# Substitutions in a nanobody against a UPF0102 protein

The target was UPF0102 protein GCM10011369_26680, from Echinimonadaceae.

Target sequence: MKKTGDHYEQLALDYLRRQGLSLVTQHFRKGHWEIDLIMREQDTLVFVEVKYRSQKGYGGAEYALSQAQISRLRRTAQYFLQTQQLKEHQTACRFDLLAVDGQGNEQQISWLKNAF

Starting nanobody, numbered sequentially along the chain: QVQLVESGGGLVQPRGSLRLSCAASGFTFSIIVTSWYRQAPGKEREMVSTILRIGGNTNYSDSVKGRFTISRDNAKNTVYLHMNSLKPEDTAVYYCNALAGGRSPWGQGTQVTVSS

Modelled complex:
């Protein structure tokens, strides 16, 4: 069953694939915590948070991640590496934010590398 | 480091099947994902399928979904690509490559040719 979030995640995934990244897994969960996309860029593992904004352009403040959100995302990423029997220092990792703005035919994507 | 060697390519008729193998050696415990790529003459290398080392999550490009299956035998440190319902447009050199703690250089690949 498709949800609105799944649509925007698919748009983000398609965008990142066109940029040369490949999907490792999506919707990785630790309890109630989730990472939207885990991607590969060359020799780097990229953890991606996807955010949707309406076409009205409620900009930067809506994409500011709180310290609690950042801590949650980083801990969930550490858990992912733990499931692969690795530690963070053994793998080149990056945390990105991918913002999808607008609707329908006028969507715009902002890819913020190393955003958190 | 991790080294990967592809094998199992060949000439096959349309709608035929073929199994490719990707044998890993070296520090295989550091592998996070193994991916199959392909490169047809005059085209860029494109991702075909990806498998997570532990947990077995798989992903496929749209062009092969439903026809190709990636699988893993961890005891043999080998990843397979089972290709069914082959088409002439699947003709390419197939490469496997890993995201790992160290570098994983590209191998020579294995040629798959589907007669037209």
């Amino acid at each position: 069953m498709k949800k609105t979030g799944d649509h925007y995640e698919q748009l983000a995934l398609d965008y990142l694939r066109r940029q040369g990244l490949s999907l490792v897994t999506q919707h990785f969960r630790k309890g109630h915590w989730e990472i939207d996309l885990i991607m590969r860029e060359q020799d780097t593992l990229v953890f991606v948070e996807v955010k949707y904004r309406s076409q009205k352009g409620y900009g930067g403040a809506e994409y500011a991640l709180s310290q609690a959100q950042i801590s949650r995302l980083r801990r969930t990423a550490q858990y992912f590496l733990q499931t692969q029997q690795l530690k963070e220092h053994q793998t080149a990792c990056r945390f990105d934010l991918l913002a999808v703005d607008g609707q329908g035919n006028e969507q715009q994507i902002s890819w913020l590398k190393n955003a958190f | 480091q991790v080294q990967l060697v592809e094998s199992g390519g060949g000439l096959v008729q349309p709608r035929g099947s073929l199994r490719l193998s990707c044998a890993a050696s070296g520090f295989t415990f550091s592998i996070i994902v193994t991916s199959w790529y392909r490169q047809a003459p005059g085209k860029e290398r494109e991702m075909v399928s990806t498998i997570l080392r532990i947990g077995g999550n798989t992903n496929y490009s749209d062009s092969v979904k439903g026809r190709f299956t990636i699988s893993r035998d961890n005891a043999k440190n080998t990843v397979y690509l089972h290709m069914n319902s082959l088409k002439p447009e699947d003709t390419a050199v197939y490469y496997c490559n890993a995201l790992a703690g160290g570098r994983s250089p590209w191998g020579q690949g294995t040629q798959v040719t589907v007669s037209s």

All structures and binding effects described here were predicted by computation, and none was measured.

## 1. V33P and S35E

In the nanobody's CDR1, V33 rested against target V24, while S35 only grazed target R40. With proline and glutamate in their places, predicted affinity fell sharply, and the starting design remained the running best. No reliable binding arrangement emerged. Proline may have distorted the backbone, although its effect could not be separated from that of the added charge.

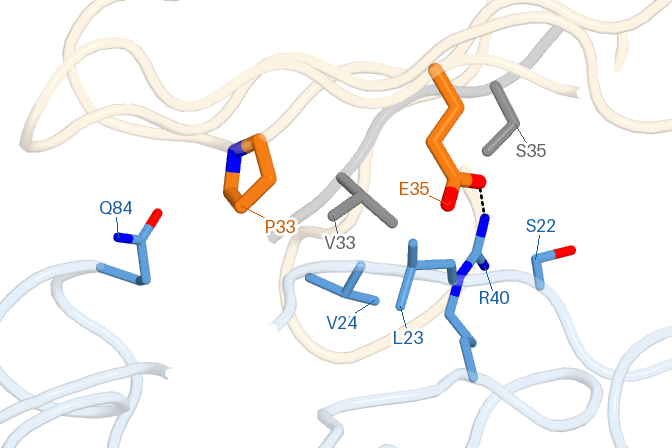
V33P and S35E, with old side chains in gray, new ones in orange, and target residues including V24 and R40 in blue. The close-ups each come from a single predicted structure, whose polar contacts are dashed; the text goes by what most predictions agree on, which may be fewer bonds.

## 2. R53Y and R103S

This design replaced two nanobody arginines: R53 in CDR2, hydrogen-bonded to the backbone of target Q84, and R103 in CDR3, salt-bridged to target D43. It came out far behind in the prediction, with no dependable placement on the target. Giving up polar links in both loops at once was a plausible cause.

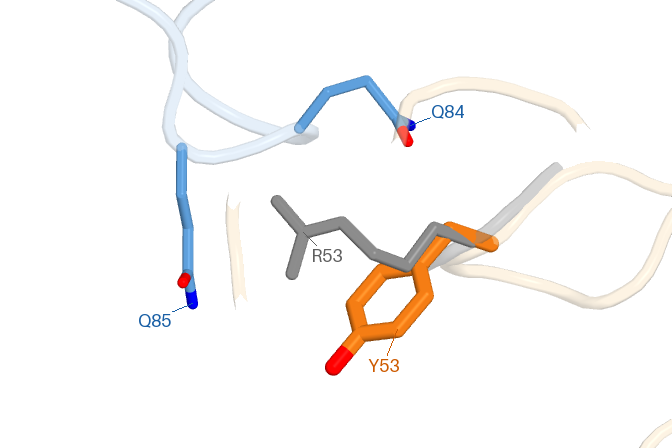
R53Y beside target Q84 and Q85.

## 3. N97D and L99I

In CDR3, N97 hydrogen-bonded to target R40, and L99 lay against target R40, D43, T44 and L45. The modelled interaction became much weaker, and the complex was too uncertain to interpret. Aspartate could in principle pair with arginine, but partly burying a charge, or moving a branch closer to the backbone, may have been costly.

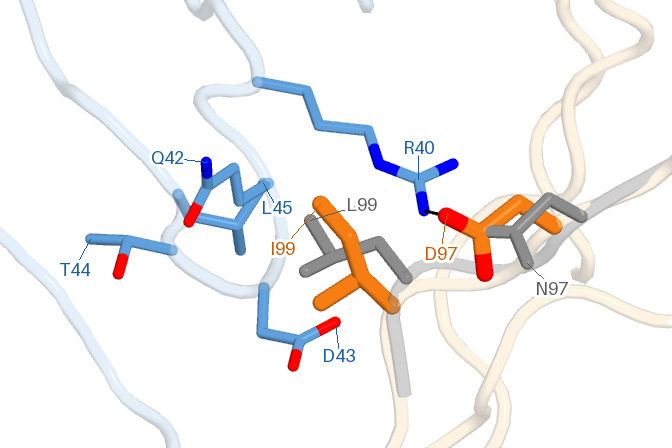
N97D and L99I near target R40, D43, T44 and L45.

## 4. V33W and I54Y

Aromatic residues replaced nanobody V33, which touched target V24, and I54, which leaned on target Q84 and Q85 and hydrogen-bonded to Q84 through its own backbone. Predicted affinity decreased greatly. No trustworthy complex was found, perhaps because one or both rings were too bulky for these sites.

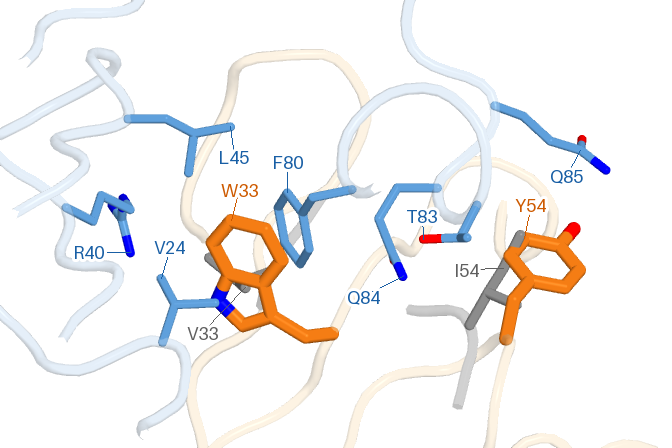
V33W and I54Y with target residues including V24, F80, Q84 and Q85.

## 5. S30R and I54P

Nanobody S30, which only brushed target L86, became arginine, while I54, beside target Q84 and Q85, became proline. The prediction put this design far behind and left its orientation unresolved. Proline restricts the backbone and lacks an amide hydrogen, so it may have disrupted the backbone hydrogen bond made by position 54.

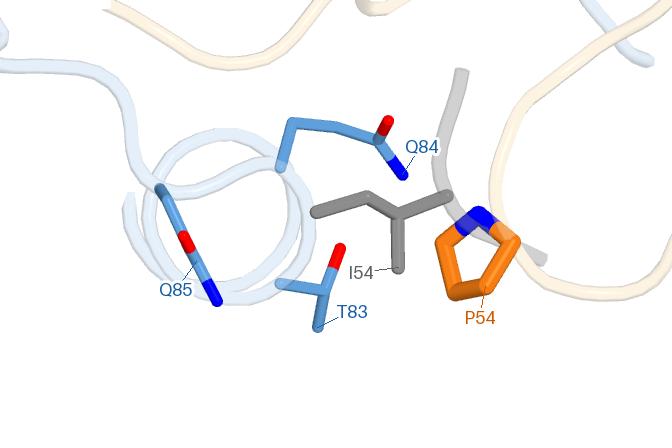
I54P next to target T83, Q84 and Q85.

## 6. T50N and L99Y

T50 in CDR2 scarcely reached target L23, whereas L99 in CDR3 covered target R40, D43, T44 and L45. Predicted affinity increased, and this design became the running best, carrying both substitutions forward.

N50 hydrogen-bonded to the backbone of target L23 and V24, and Y99 lay against target R40 and L45. The nanobody also shifted: its I32 met target Q84, and its L52 and N59 engaged target T25, while contacts with target S22, F80 and T91 were lost. Asparagine reaches farther than threonine, and its amide both donates and accepts hydrogen bonds, which probably suited the exposed strand backbone. The tyrosine and the shift may also have contributed.

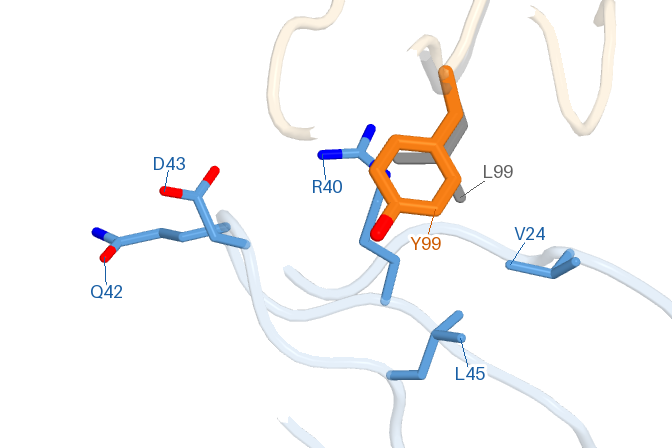
L99Y near target V24, R40, D43 and L45, with the old nanobody laid onto the new pose.

## 7. N50V and L52T

Valine replaced nanobody N50, the partner of the target backbone at L23 and V24, and threonine replaced L52, which rested on target T25. The modelled interaction was far weaker than that of the running best, with no clear binding geometry. Valine's side chain cannot hydrogen-bond, and the shorter threonine may have lost packing as well.

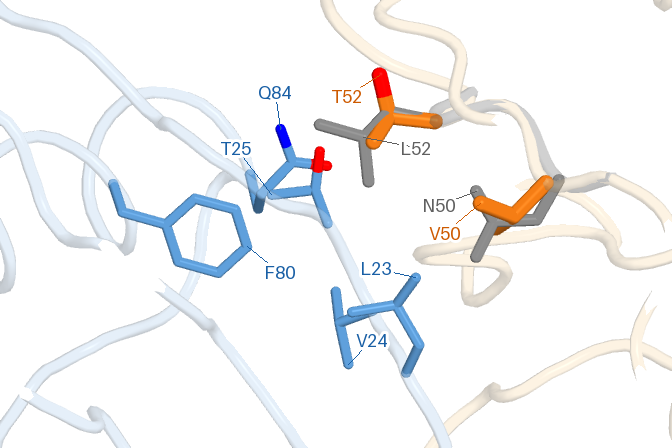
N50V and L52T laid onto the earlier design's pose, near target L23, V24 and T25.

## 8. L52Y and S104D

In the running best, L52 touched target T25, and S104 in CDR3 hydrogen-bonded to target R40. Substituting both lowered predicted affinity steeply, and the nanobody could not be placed reliably. Tyrosine may have crowded the target strand, but this pair alone could not show which substitution was responsible.

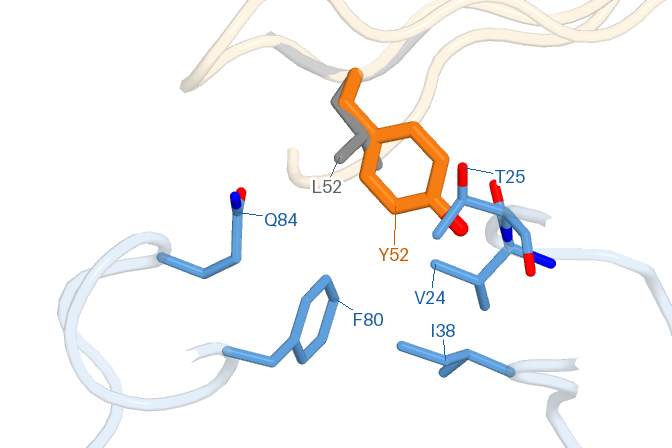
L52Y overlaid on the earlier design's pose, with target residues including T25, F80 and Q84.

## 9. V33D and N97G

Nanobody V33 sat against target V24, while N97 by now made only glancing contact with target R40. The design finished far behind in the prediction and gave no credible complex. A charge beside a hydrophobic valine was probably unfavorable, and glycine may have loosened the base of CDR3.

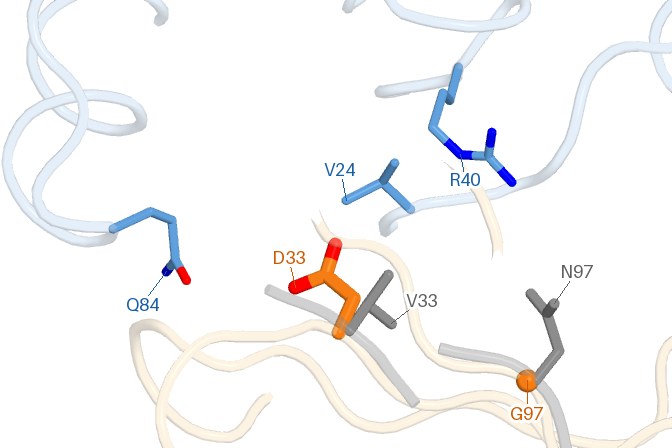
V33D and N97G placed on the earlier design's pose, with target V24, R40 and Q84.

## 10. N50H and L52E

Both substitutions faced one target strand, where nanobody N50 bonded to the backbone of L23 and V24, and nanobody L52 met T25. The modelled interaction weakened greatly, and its geometry was uncertain. Histidine's ring may not have reproduced the amide's bonding pattern, while glutamate put a charge where a nonpolar side chain had packed.

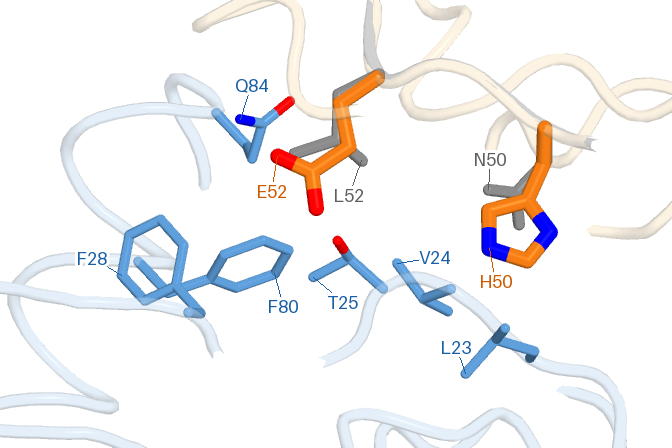
N50H and L52E superimposed on the earlier design's pose, near target L23, V24, T25 and F80.

## 11. Y99W and S104D

In CDR3, Y99 lay against target R40 and L45, and S104 hydrogen-bonded to the same arginine. This design came out ahead in the prediction and became the running best, with both substitutions kept.

W99 spread across target V24, R40, D43 and L45 and hydrogen-bonded to D43, while D104 formed a salt bridge with target R40. Packing of nanobody I32 on target Q84, and of V33 on target V24, fell away. Tryptophan's broad ring and hydrogen-bond donor probably suited this partly nonpolar, partly charged patch, and aspartate complemented the arginine, though neither was tested alone. Since S104D was accepted here, L52Y became the likelier problem in design 8.

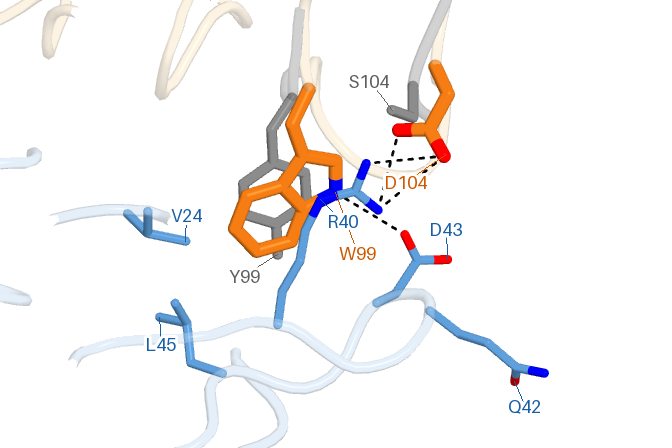
Y99W and S104D with target V24, R40, Q42, D43 and L45.

## 12. N50T and W99L

Two nanobody positions returned to their starting residues: N50, bonded to the target backbone at L23 and V24, and W99, which covered the patch around target R40. Predicted affinity dropped far below the running best, with no well-defined complex. Only S104D distinguished this design from the start, suggesting that the aspartate could not sustain the interface by itself.

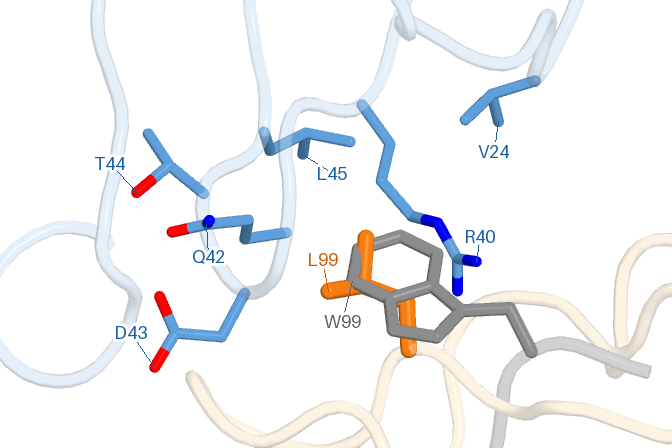
W99L among target residues including V24, R40, D43 and L45.

## 13. R53L and W99N

Nanobody R53 no longer had a consistent target partner, whereas W99 touched target V24, R40, D43 and L45. The modelled interaction got much weaker, and no convincing placement appeared. Losing the large ring seemed the likelier cause, since asparagine could not span the same surface.

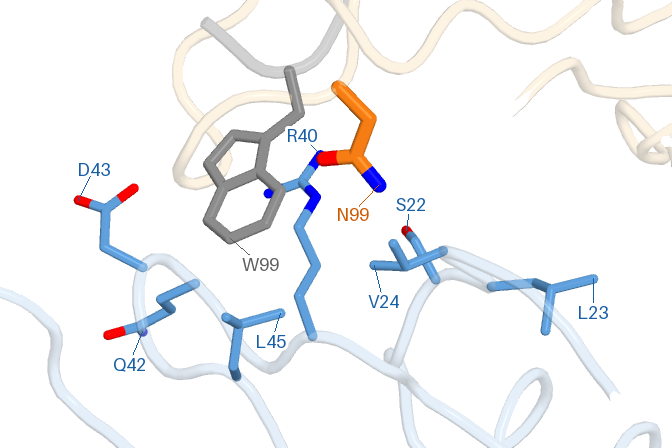
W99N laid onto the earlier design's pose, near target V24, R40, D43 and L45.

## 14. I32Y and N50Y

Tyrosines replaced nanobody I32, which contacted target L86, and N50, which bonded to the backbone of target L23 and V24. The design fell far behind in the prediction, with its binding mode unresolved. A ring at position 50 may have been too large for the amide's site, and Y32 may have added crowding.

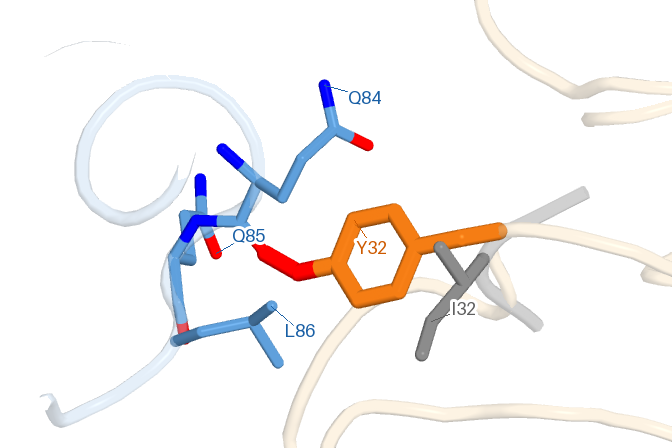
I32Y beside target Q84, Q85 and L86.

## 15. I54N and W99F

Nanobody I54 leaned on target Q84 and Q85, and W99 combined broad packing with a hydrogen bond to target D43. Predicted affinity decreased sharply.

N54 kept the backbone hydrogen bond to target Q84 but lost the packing. F99 still touched target V24, R40 and L45, but no longer engaged D43, for which phenylalanine has no side-chain donor. New contacts elsewhere, with target V24, Q26 and F80, apparently did not make up for these losses.

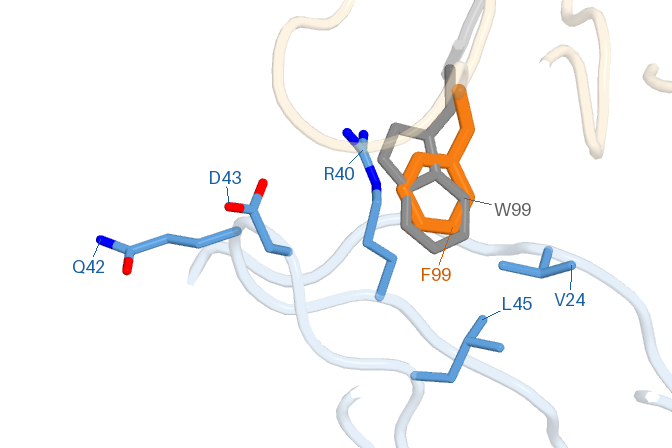
W99F with target V24, R40, Q42, D43 and L45.

## 16. I32L and G102R

I32 in CDR1 rested on target L86, and G102 in CDR3 just skimmed target D43. Predicted affinity was essentially unchanged, so neither substitution was kept. L32 touched target Q84 instead, and R102 formed a salt bridge with target D43, while nanobody W99 lost its hydrogen bond to that residue. The design seemed to have traded one interaction for another.

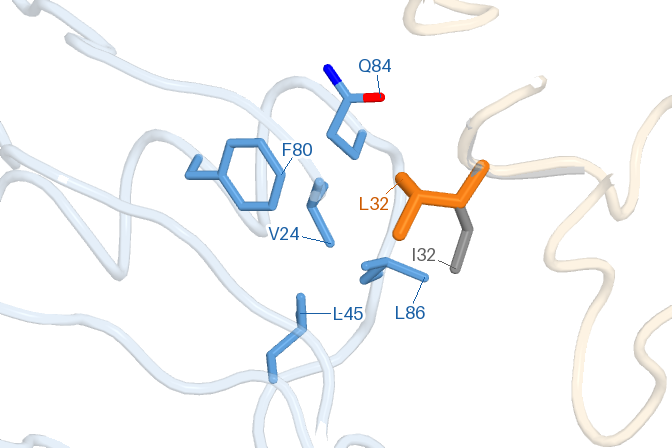
I32L near target F80, Q84 and L86.

## 17. V33F and W99L

Nanobody V33 was by now only marginally in contact with target V24, which W99 covered along with target R40, D43 and L45. The modelled interaction became far weaker, leaving no reliable structure to inspect. A ring at position 33 apparently could not stand in for the one removed from position 99.

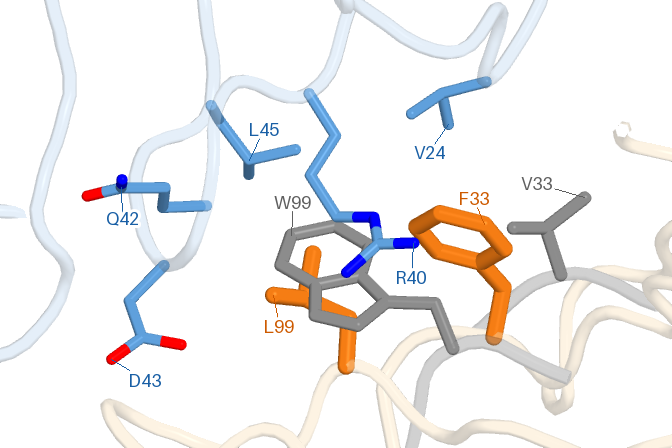
V33F and W99L with target residues including V24, R40, D43 and L45.

## 18. N50T and I54N

Within CDR2, N50 bonded to the backbone of target L23 and V24, and I54 lay against target Q84 and Q85. The prediction placed this design far behind the running best.

T50 hardly reached the strand, and N54 hydrogen-bonded to the backbone of target T83 in place of the earlier contacts. Nanobody V33 and L52 gained packing, but this was probably outweighed by the lost strand bonds and isoleucine contacts.

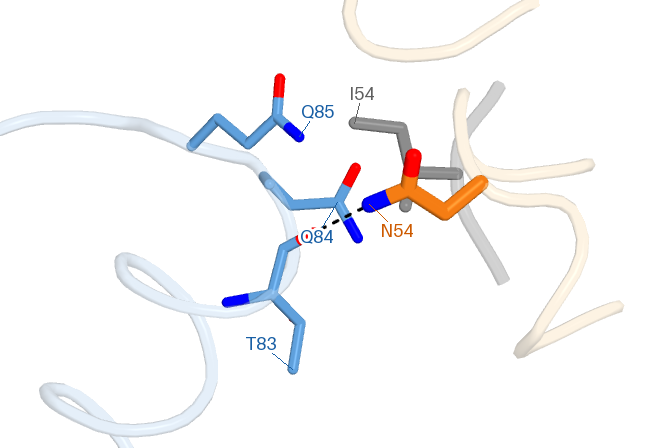
I54N beside target T83, Q84 and Q85.

## 19. N50L and R103K

Leucine replaced nanobody N50 at the backbone of target L23 and V24, and lysine replaced R103, now only lightly touching target D43. Predicted affinity decreased by a wide margin.

L50 packed against target L23 without hydrogen bonding, and K103 found no lasting partner. Nanobody N59 also lost its hold on target T25 and the Q26 backbone, gaining a different hydrogen bond to Q26. Because leucine resembles asparagine in size, the result suggested that position 50 needed the polar amide.

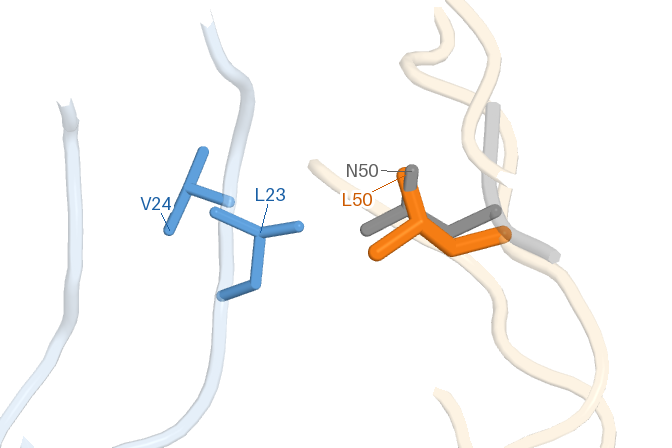
N50L against target L23 and V24.

## The overall best and what the predictions favor

Design 11 was the overall best. It carried T50N, L99W and S104D relative to the start, came out far ahead of that nanobody in the prediction, and had a confidently modelled interface.

Final nanobody: QVQLVESGGGLVQPRGSLRLSCAASGFTFSIIVTSWYRQAPGKEREMVSNILRIGGNTNYSDSVKGRFTISRDNAKNTVYLHMNSLKPEDTAVYYCNAWAGGRDPWGQGTQVTVSS

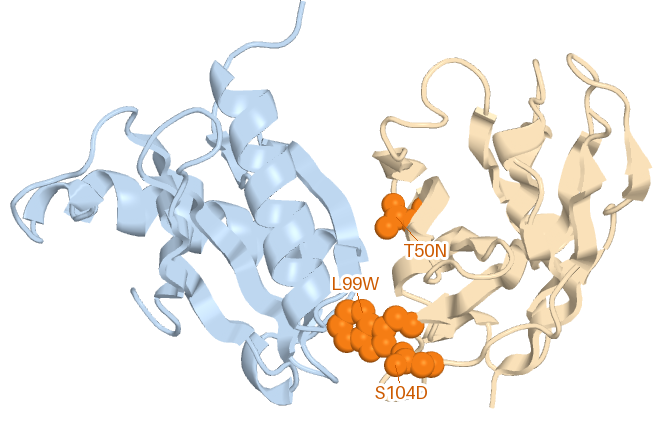
The final complex, with the target in pale blue, the nanobody in pale orange, and side chains that differ from the start as orange spheres.

The predictions favor a binder that hydrogen-bonds along the target strand from L23 to Q26, using asparagines at nanobody positions 50 and 59. Over target V24, R40, D43 and L45, they favor a broad aromatic side chain with a donor, W99, accompanied by an acidic D104 facing target R40. Nonpolar nanobody residues complete the interface: I32 on target L86, M47 on target R17 and L23, L52 on target T25, and I54 on target Q84 and Q85.

Because substitutions came in pairs, the cautions are inferences. The predictions argue against replacing the amide at nanobody position 50, shrinking W99, exchanging the aliphatic residues at 52 and 54 for polar or aromatic ones, placing proline at 33 or 54, and putting a negative charge or a bulky ring at 33.